Residue replacements in a minibinder against a SAM-dependent methyltransferase

The target is a SAM-dependent methyltransferase from Micromonosporaceae.

Target sequence: MKAAMGVYAAALHRAERGVDCALWLTTADGVPLKEMDPAAWYAELTDGDITVVTRCGGPTIDIGCGPGRLTAAVSDLGVVALGIDISPDAVRLAEARGAWALERSVFDPLPGEGDWAHALLIDGNLGIGGDPRGLLRRCAQLLRPSGTVLVEVEPPGTPTWHGNVAISDAWRTSEVFAWSIVGVDRIPELAADAGLRVADIWTEEGRWFSSLQN

Starting binder sequence: MLSRRVRELLKRLKNDIADSDDDEDDDDRRQLRRIAKQFEQFANFFSSSSSDDDDSGSGDDNSSDNIEDQEILDLIERRIERFEERFRRRR

All structures and binding effects described here are predicted by computation, and none has been measured.

Trial 1. The starting binder receives Arg78Gln and Arg79Phe in helix 3. Arg78 forms a salt bridge with target Glu95, while Arg79 lies against target Trp100 and hydrogen-bonds to the neighbouring Ala99 backbone. The variant is predicted to bind worse and is set aside. Phe79 still meets Trp100, but both polar links disappear, and binder Glu68 leaves target Leu110 and Pro111. Losing either link could explain the decline.

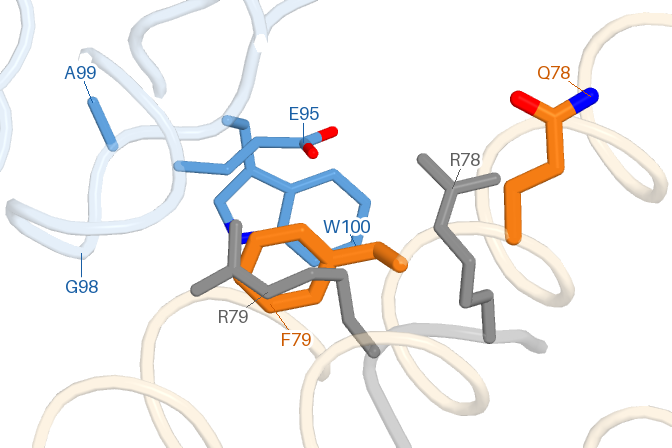
Arg78Gln and Arg79Phe near target Glu95, Ala99 and Trp100, with old side chains gray, new ones orange and target residues blue. Here and below, any dashes link polar atoms that lie close in one sampled model; the text goes by what most predictions agree on, which may be fewer bonds.

Trial 2. Phe39Val shrinks a helix 2 residue that touches target Trp100, and Ser51Ala changes a loop residue with no stable contact. Predicted affinity increases greatly, making this the best design so far. Val39 still touches Trp100, and Ala51 remains unengaged. Binder Glu68 exchanges its contact with target Leu110 for a hydrogen bond to the Gly112 backbone, and binder Glu71 reaches target Leu102. The smaller valine may let the helices settle better, although neither replacement is tested alone.

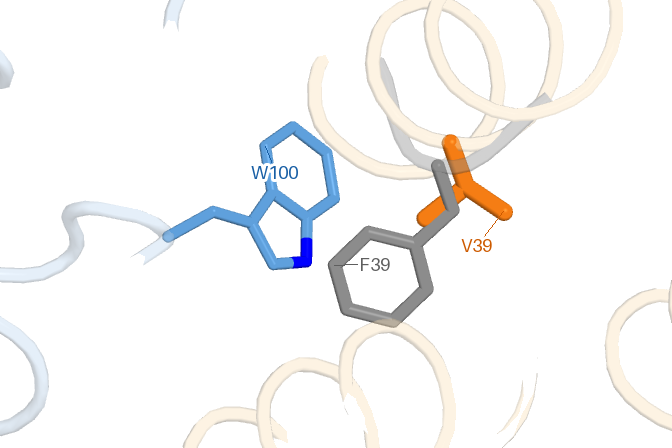
Phe39Val beside target Trp100.

Trial 3. Asp61Gly, in a loop, and Glu84Leu, in helix 3, remove acidic side chains that have no lasting target contact. Computed binding is essentially unchanged, and the trial 2 design stays. Neither new residue engages the target, which probably explains the indifference. A salt bridge appears between binder Arg34 and target Asp76 without evident benefit.

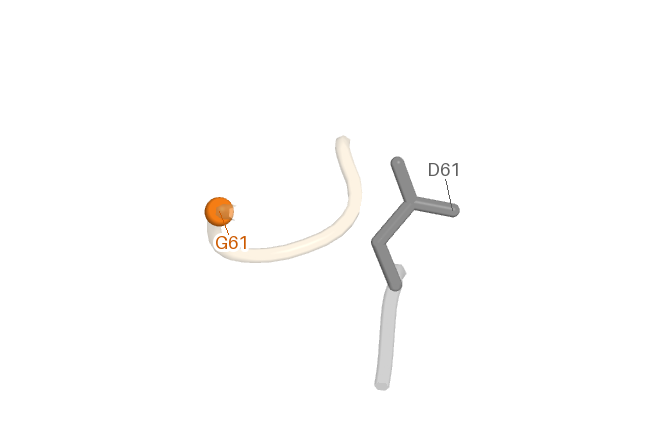
Asp61Gly, with the old binder laid onto the new pose and no target residue close enough to draw.

Trial 4. The replacements are Phe42Ile and Arg78Lys. Phe42, in helix 2, covers target Val80, Leu82 and Trp100, and Arg78 pairs with target Glu95. The combination is predicted to be tolerated but brings no gain and is not kept. Ile42 touches only Trp100, while Lys78 lies along Glu95 and preserves the salt bridge. Retaining a hydrophobic side chain and a positive charge, respectively, appears sufficient.

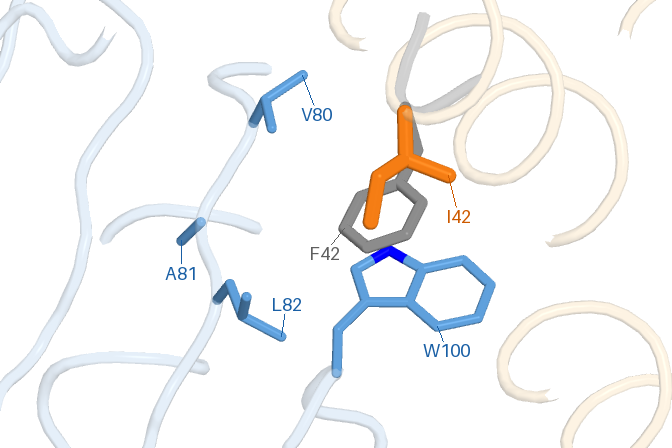
Phe42Ile with target Val80, Ala81, Leu82 and Trp100.

Trial 5. Glu68Tyr and Leu75Phe put aromatic rings on helix 3. Glu68 touches target Pro111 and hydrogen-bonds to the Gly112 backbone, and Leu75 has a backbone hydrogen bond with target Trp100. Computed binding goes down sharply, and both are discarded. Phe75 spreads over target Glu95, Trp100, Ala101 and Leu102, but Tyr68 holds no contact and binder Arg82 no longer rests against Glu95. The wider contact at position 75 apparently cannot offset these losses, and its bulk may contribute to them.

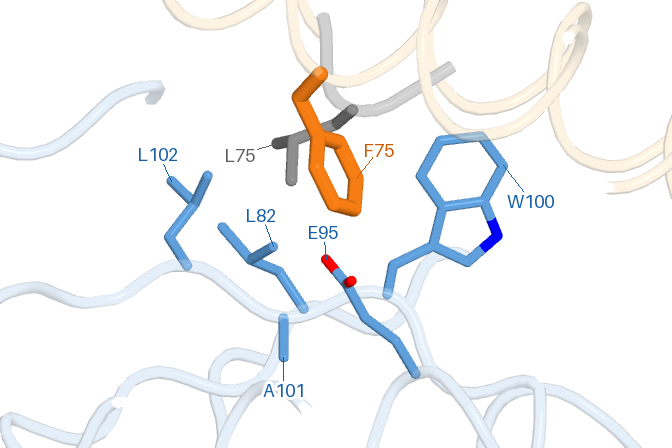
Leu75Phe among target Leu82, Glu95, Trp100, Ala101 and Leu102.

Trial 6. Gln38Glu and Gln41Asn in helix 2 accompany Gly59Asp in a loop. Gln38 rests on target Trp100, Gln41 grazes target Gly78 and Val80, and Gly59 has no regular partner. The predicted effect is neutral, so none is carried forward. Glu38 adds a hydrogen bond to Trp100, while the other two positions behave as before. The extra bond yields no net gain in this combination.

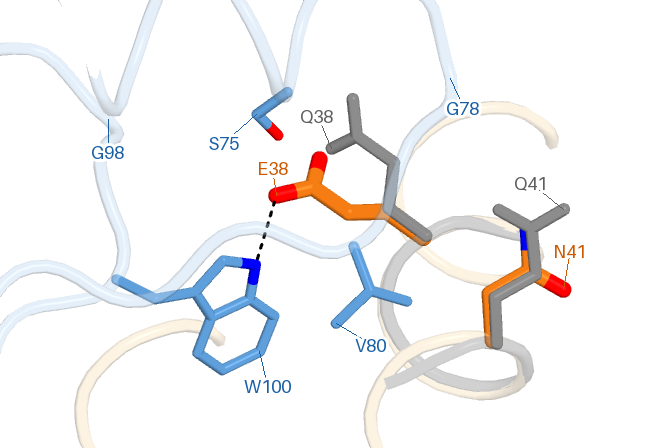
Gln38Glu and Gln41Asn near target Gly78, Val80 and Trp100.

Trial 7. Helix 3 receives Glu68Gln, Leu75Lys and Arg82Gln. On the target, Glu68 engages Pro111 and Gly112, Leu75 meets Trp100, and Arg82 touches Glu95 and Ala96. Predicted affinity decreases, and the variant is dropped. Both glutamines are disengaged. Lys75 forms a salt bridge with target Glu95, bonds to the Ala101 backbone and touches Leu102, while binder Arg78 loses its own bridge to Glu95. The lysine may merely displace Arg78, and new contacts by binder Ile72 and Arg79 do not make up the deficit.

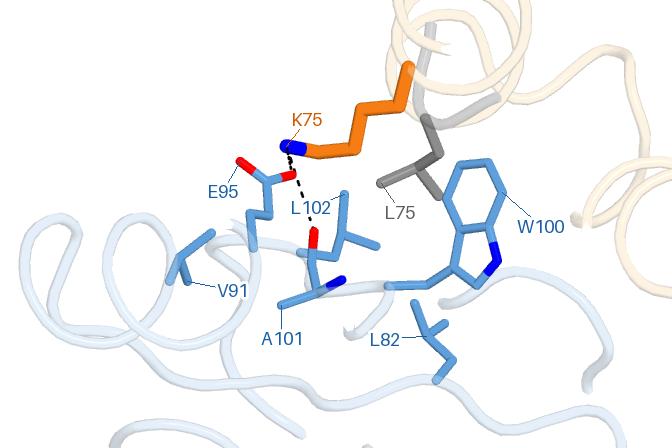
Leu75Lys with target Glu95, Trp100, Ala101 and Leu102.

Trial 8. Phe46Tyr in helix 2 joins Glu71Val and Arg79Met in helix 3. Phe46 sits against target Pro111, Gly112 and Trp116, Glu71 meets target Leu102 and Arg104, and Arg79 meets target Gly98 and Trp100. This design is predicted to bind far worse and is not retained. Tyr46 loses its contacts, perhaps because its hydroxyl fits the largely nonpolar site poorly. Val71 and Met79 keep nonpolar contacts but give up the Arg104 salt bridge and a Gly98 backbone hydrogen bond, respectively, so any of the three could contribute.

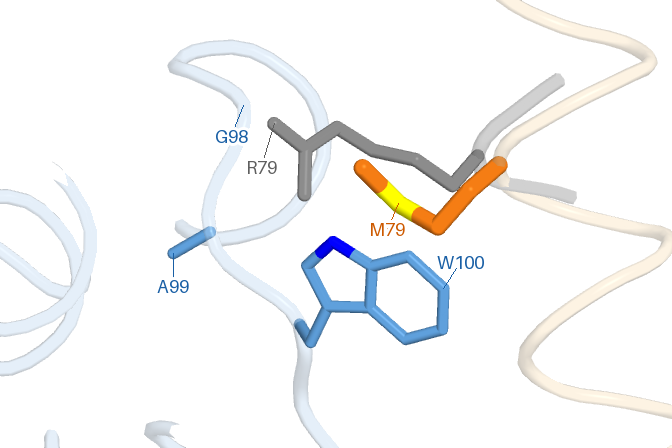
Arg79Met beside target Gly98, Ala99 and Trp100.

Trial 9. Phe42Gln replaces the ring lying on target Val80, Leu82 and Trp100, and Ser48Glu alters an unengaged loop residue. The predicted effect is strongly negative, leaving the trial 2 design in place. Gln42 keeps Trp100 and hydrogen-bonds to the target Ala81 backbone, while Glu48 finds no partner. Binder Glu68 and Arg79 lose their bonds to the target backbone, although binder Gln38 and Ser49 gain hydrogen bonds. Because Ile42 also gives up Val80 and Leu82 yet is tolerated, polarity seems a likelier cause than reduced coverage.

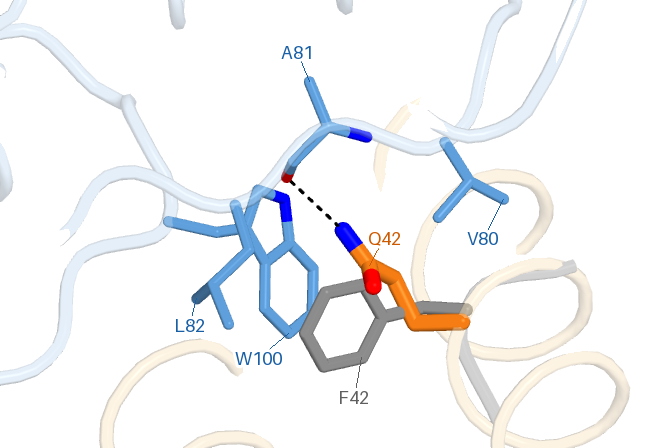
Phe42Gln with target Val80, Ala81, Leu82 and Trp100.

Trial 10. Phe46Leu and Glu68Arg change two residues that share target Pro111 and Gly112, with Phe46 also reaching Trp116. The pair is predicted to be damaging and is set aside. Leu46 retains only Pro111, and Arg68 shifts to target Pro109 and Leu110, bonding to the latter's backbone. Leucine may be too small to span the ring's site, although the lost Gly112 hydrogen bond could matter as much.

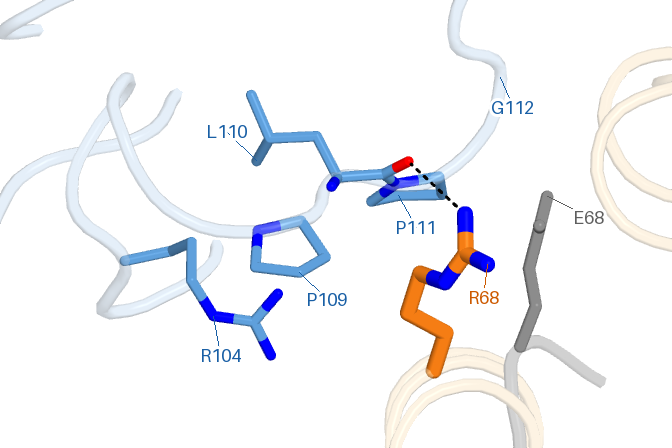
Glu68Arg near target Pro109, Leu110, Pro111 and Gly112.

Trial 11. Helix 2 receives Gln41Ser, Phe45Met and Phe46Glu. On the target, Gln41 skims Gly78 and Val80, Phe45 nestles among Pro59, Val80, Asp115 and Trp116, and Phe46 covers Pro111, Gly112 and Trp116. Predicted affinity decreases steeply, and the set is discarded. The binder can no longer be placed reliably, so its new contacts are unknown. Removing both rings and adding a charge plausibly disrupts a hydrophobic anchor.

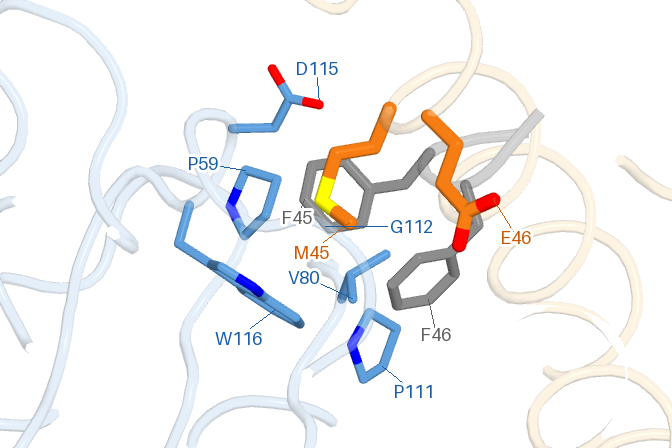
Phe45Met and Phe46Glu with target Pro59, Val80, Pro111, Asp115 and Trp116.

Trial 12. Gln38Leu and Arg78Lys alter the residues that meet target Trp100 and Glu95, respectively. Computed binding holds level, and neither is adopted. Leu38 stays against Trp100, and Lys78 again keeps the salt bridge. Both replacements seem to preserve the roles of the original side chains.

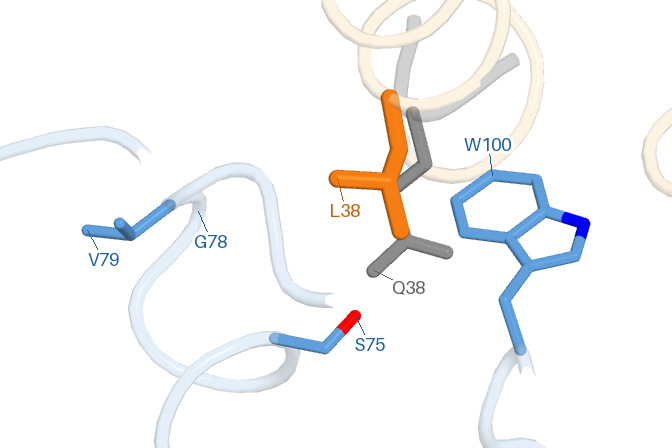
Gln38Leu near target Ser75, Gly78, Val79 and Trp100.

Trial 13. Phe46Ala and Glu68Arg come with Phe83Tyr in helix 3. Phe46 and Glu68 hold the target loop around Pro111, whereas Phe83 has no persistent contact. The variant is predicted to bind worse and is dropped. Ala46 and Tyr83 are unengaged, and Arg68 only brushes target Glu113. A looser grip on that loop is the likely cause, even though binder Phe45 now reaches target Gly112.

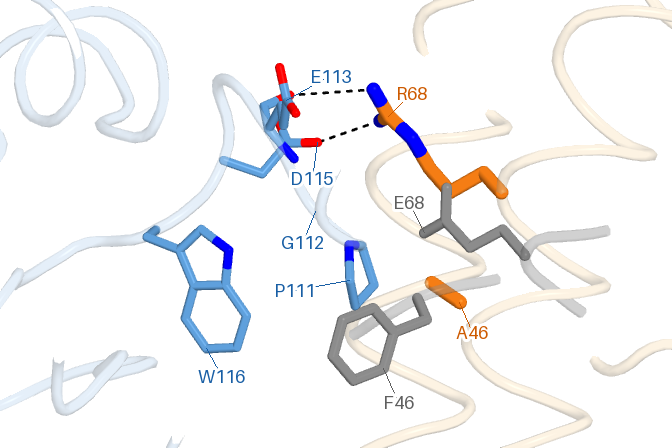
Phe46Ala and Glu68Arg with target Pro111, Gly112, Glu113 and Trp116.

Trial 14. Gln38Glu is combined with Ile76Val and Arg82Val in helix 3. Gln38 rests on target Trp100, Ile76 scarcely reaches it, and Arg82 touches target Glu95 and Ala96. Computed binding goes up, and this becomes the best design so far. Glu38 hydrogen-bonds to Trp100, Val76 settles against it, and Val82 keeps the Glu95 contact. Binder Leu75 gains target Leu82, while binder Glu71 leaves target Leu102. Since Gln38Glu brings no gain in trial 6, a closer fit of helix 3 may contribute, but no replacement is isolated.

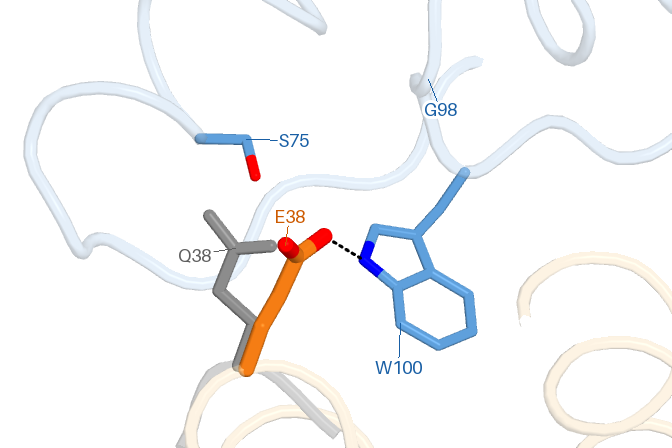
Gln38Glu beside target Ser75, Gly98 and Trp100.

Trial 15. Leu75Met and Glu77Arg are made in helix 3 of the trial 14 design, where Leu75 touches target Leu82 and Trp100 and Glu77 has no stable partner. Predicted affinity stays about the same, and neither is kept. Met75 retains both contacts and adds target Leu102, while Arg77 remains unengaged. A flexible hydrophobic side chain appears to serve as well as leucine.

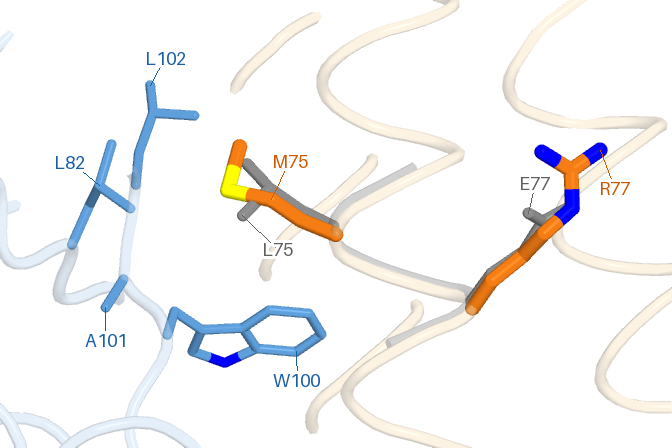
Leu75Met and Glu77Arg with target Leu82, Trp100, Ala101 and Leu102.

The best design overall comes from trial 14 and is predicted to bind far better than the start, with a confidently modelled interface. It carries Gln38Glu, Phe39Val, Ser51Ala, Ile76Val and Arg82Val.

Final binder sequence: MLSRRVRELLKRLKNDIADSDDDEDDDDRRQLRRIAKEVEQFANFFSSSSADDDDSGSGDDNSSDNIEDQEILDLVERRIEVFEERFRRRR

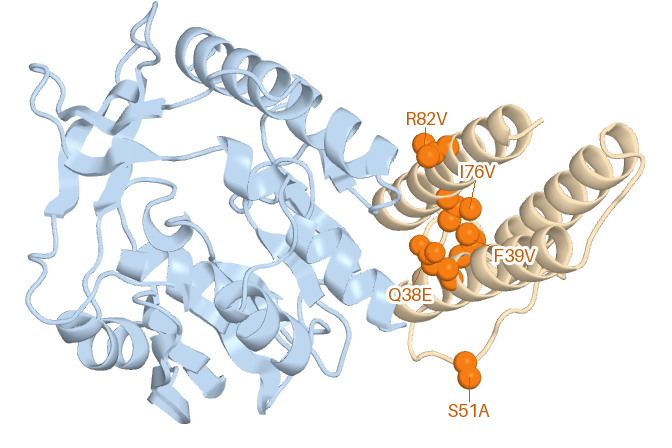
The final complex, with the target pale blue, the binder pale orange and side chains that differ from the start as orange spheres.

The predictions favor a binder that surrounds target Trp100 using positions 38, 39, 42, 75, 76 and 79. Position 38 accepts glutamine, glutamate or leucine, and compact valines suit 39 and 76. Position 42 favors phenylalanine or isoleucine, and 75 leucine or methionine. Binder Phe45 and Phe46 appear to anchor a second patch around target Trp116. The favored polar contacts link binder Glu68 and Arg79 to the target backbone, binder Glu71 to target Arg104, and arginine or lysine at 78 to target Glu95.

The predictions disfavor variants with glutamine at 42, phenylalanine or lysine at 75, or any tested replacement of binder Phe45, Phe46, Glu68 or Arg79. Because every trial combines replacements, these preferences for individual positions remain inferences.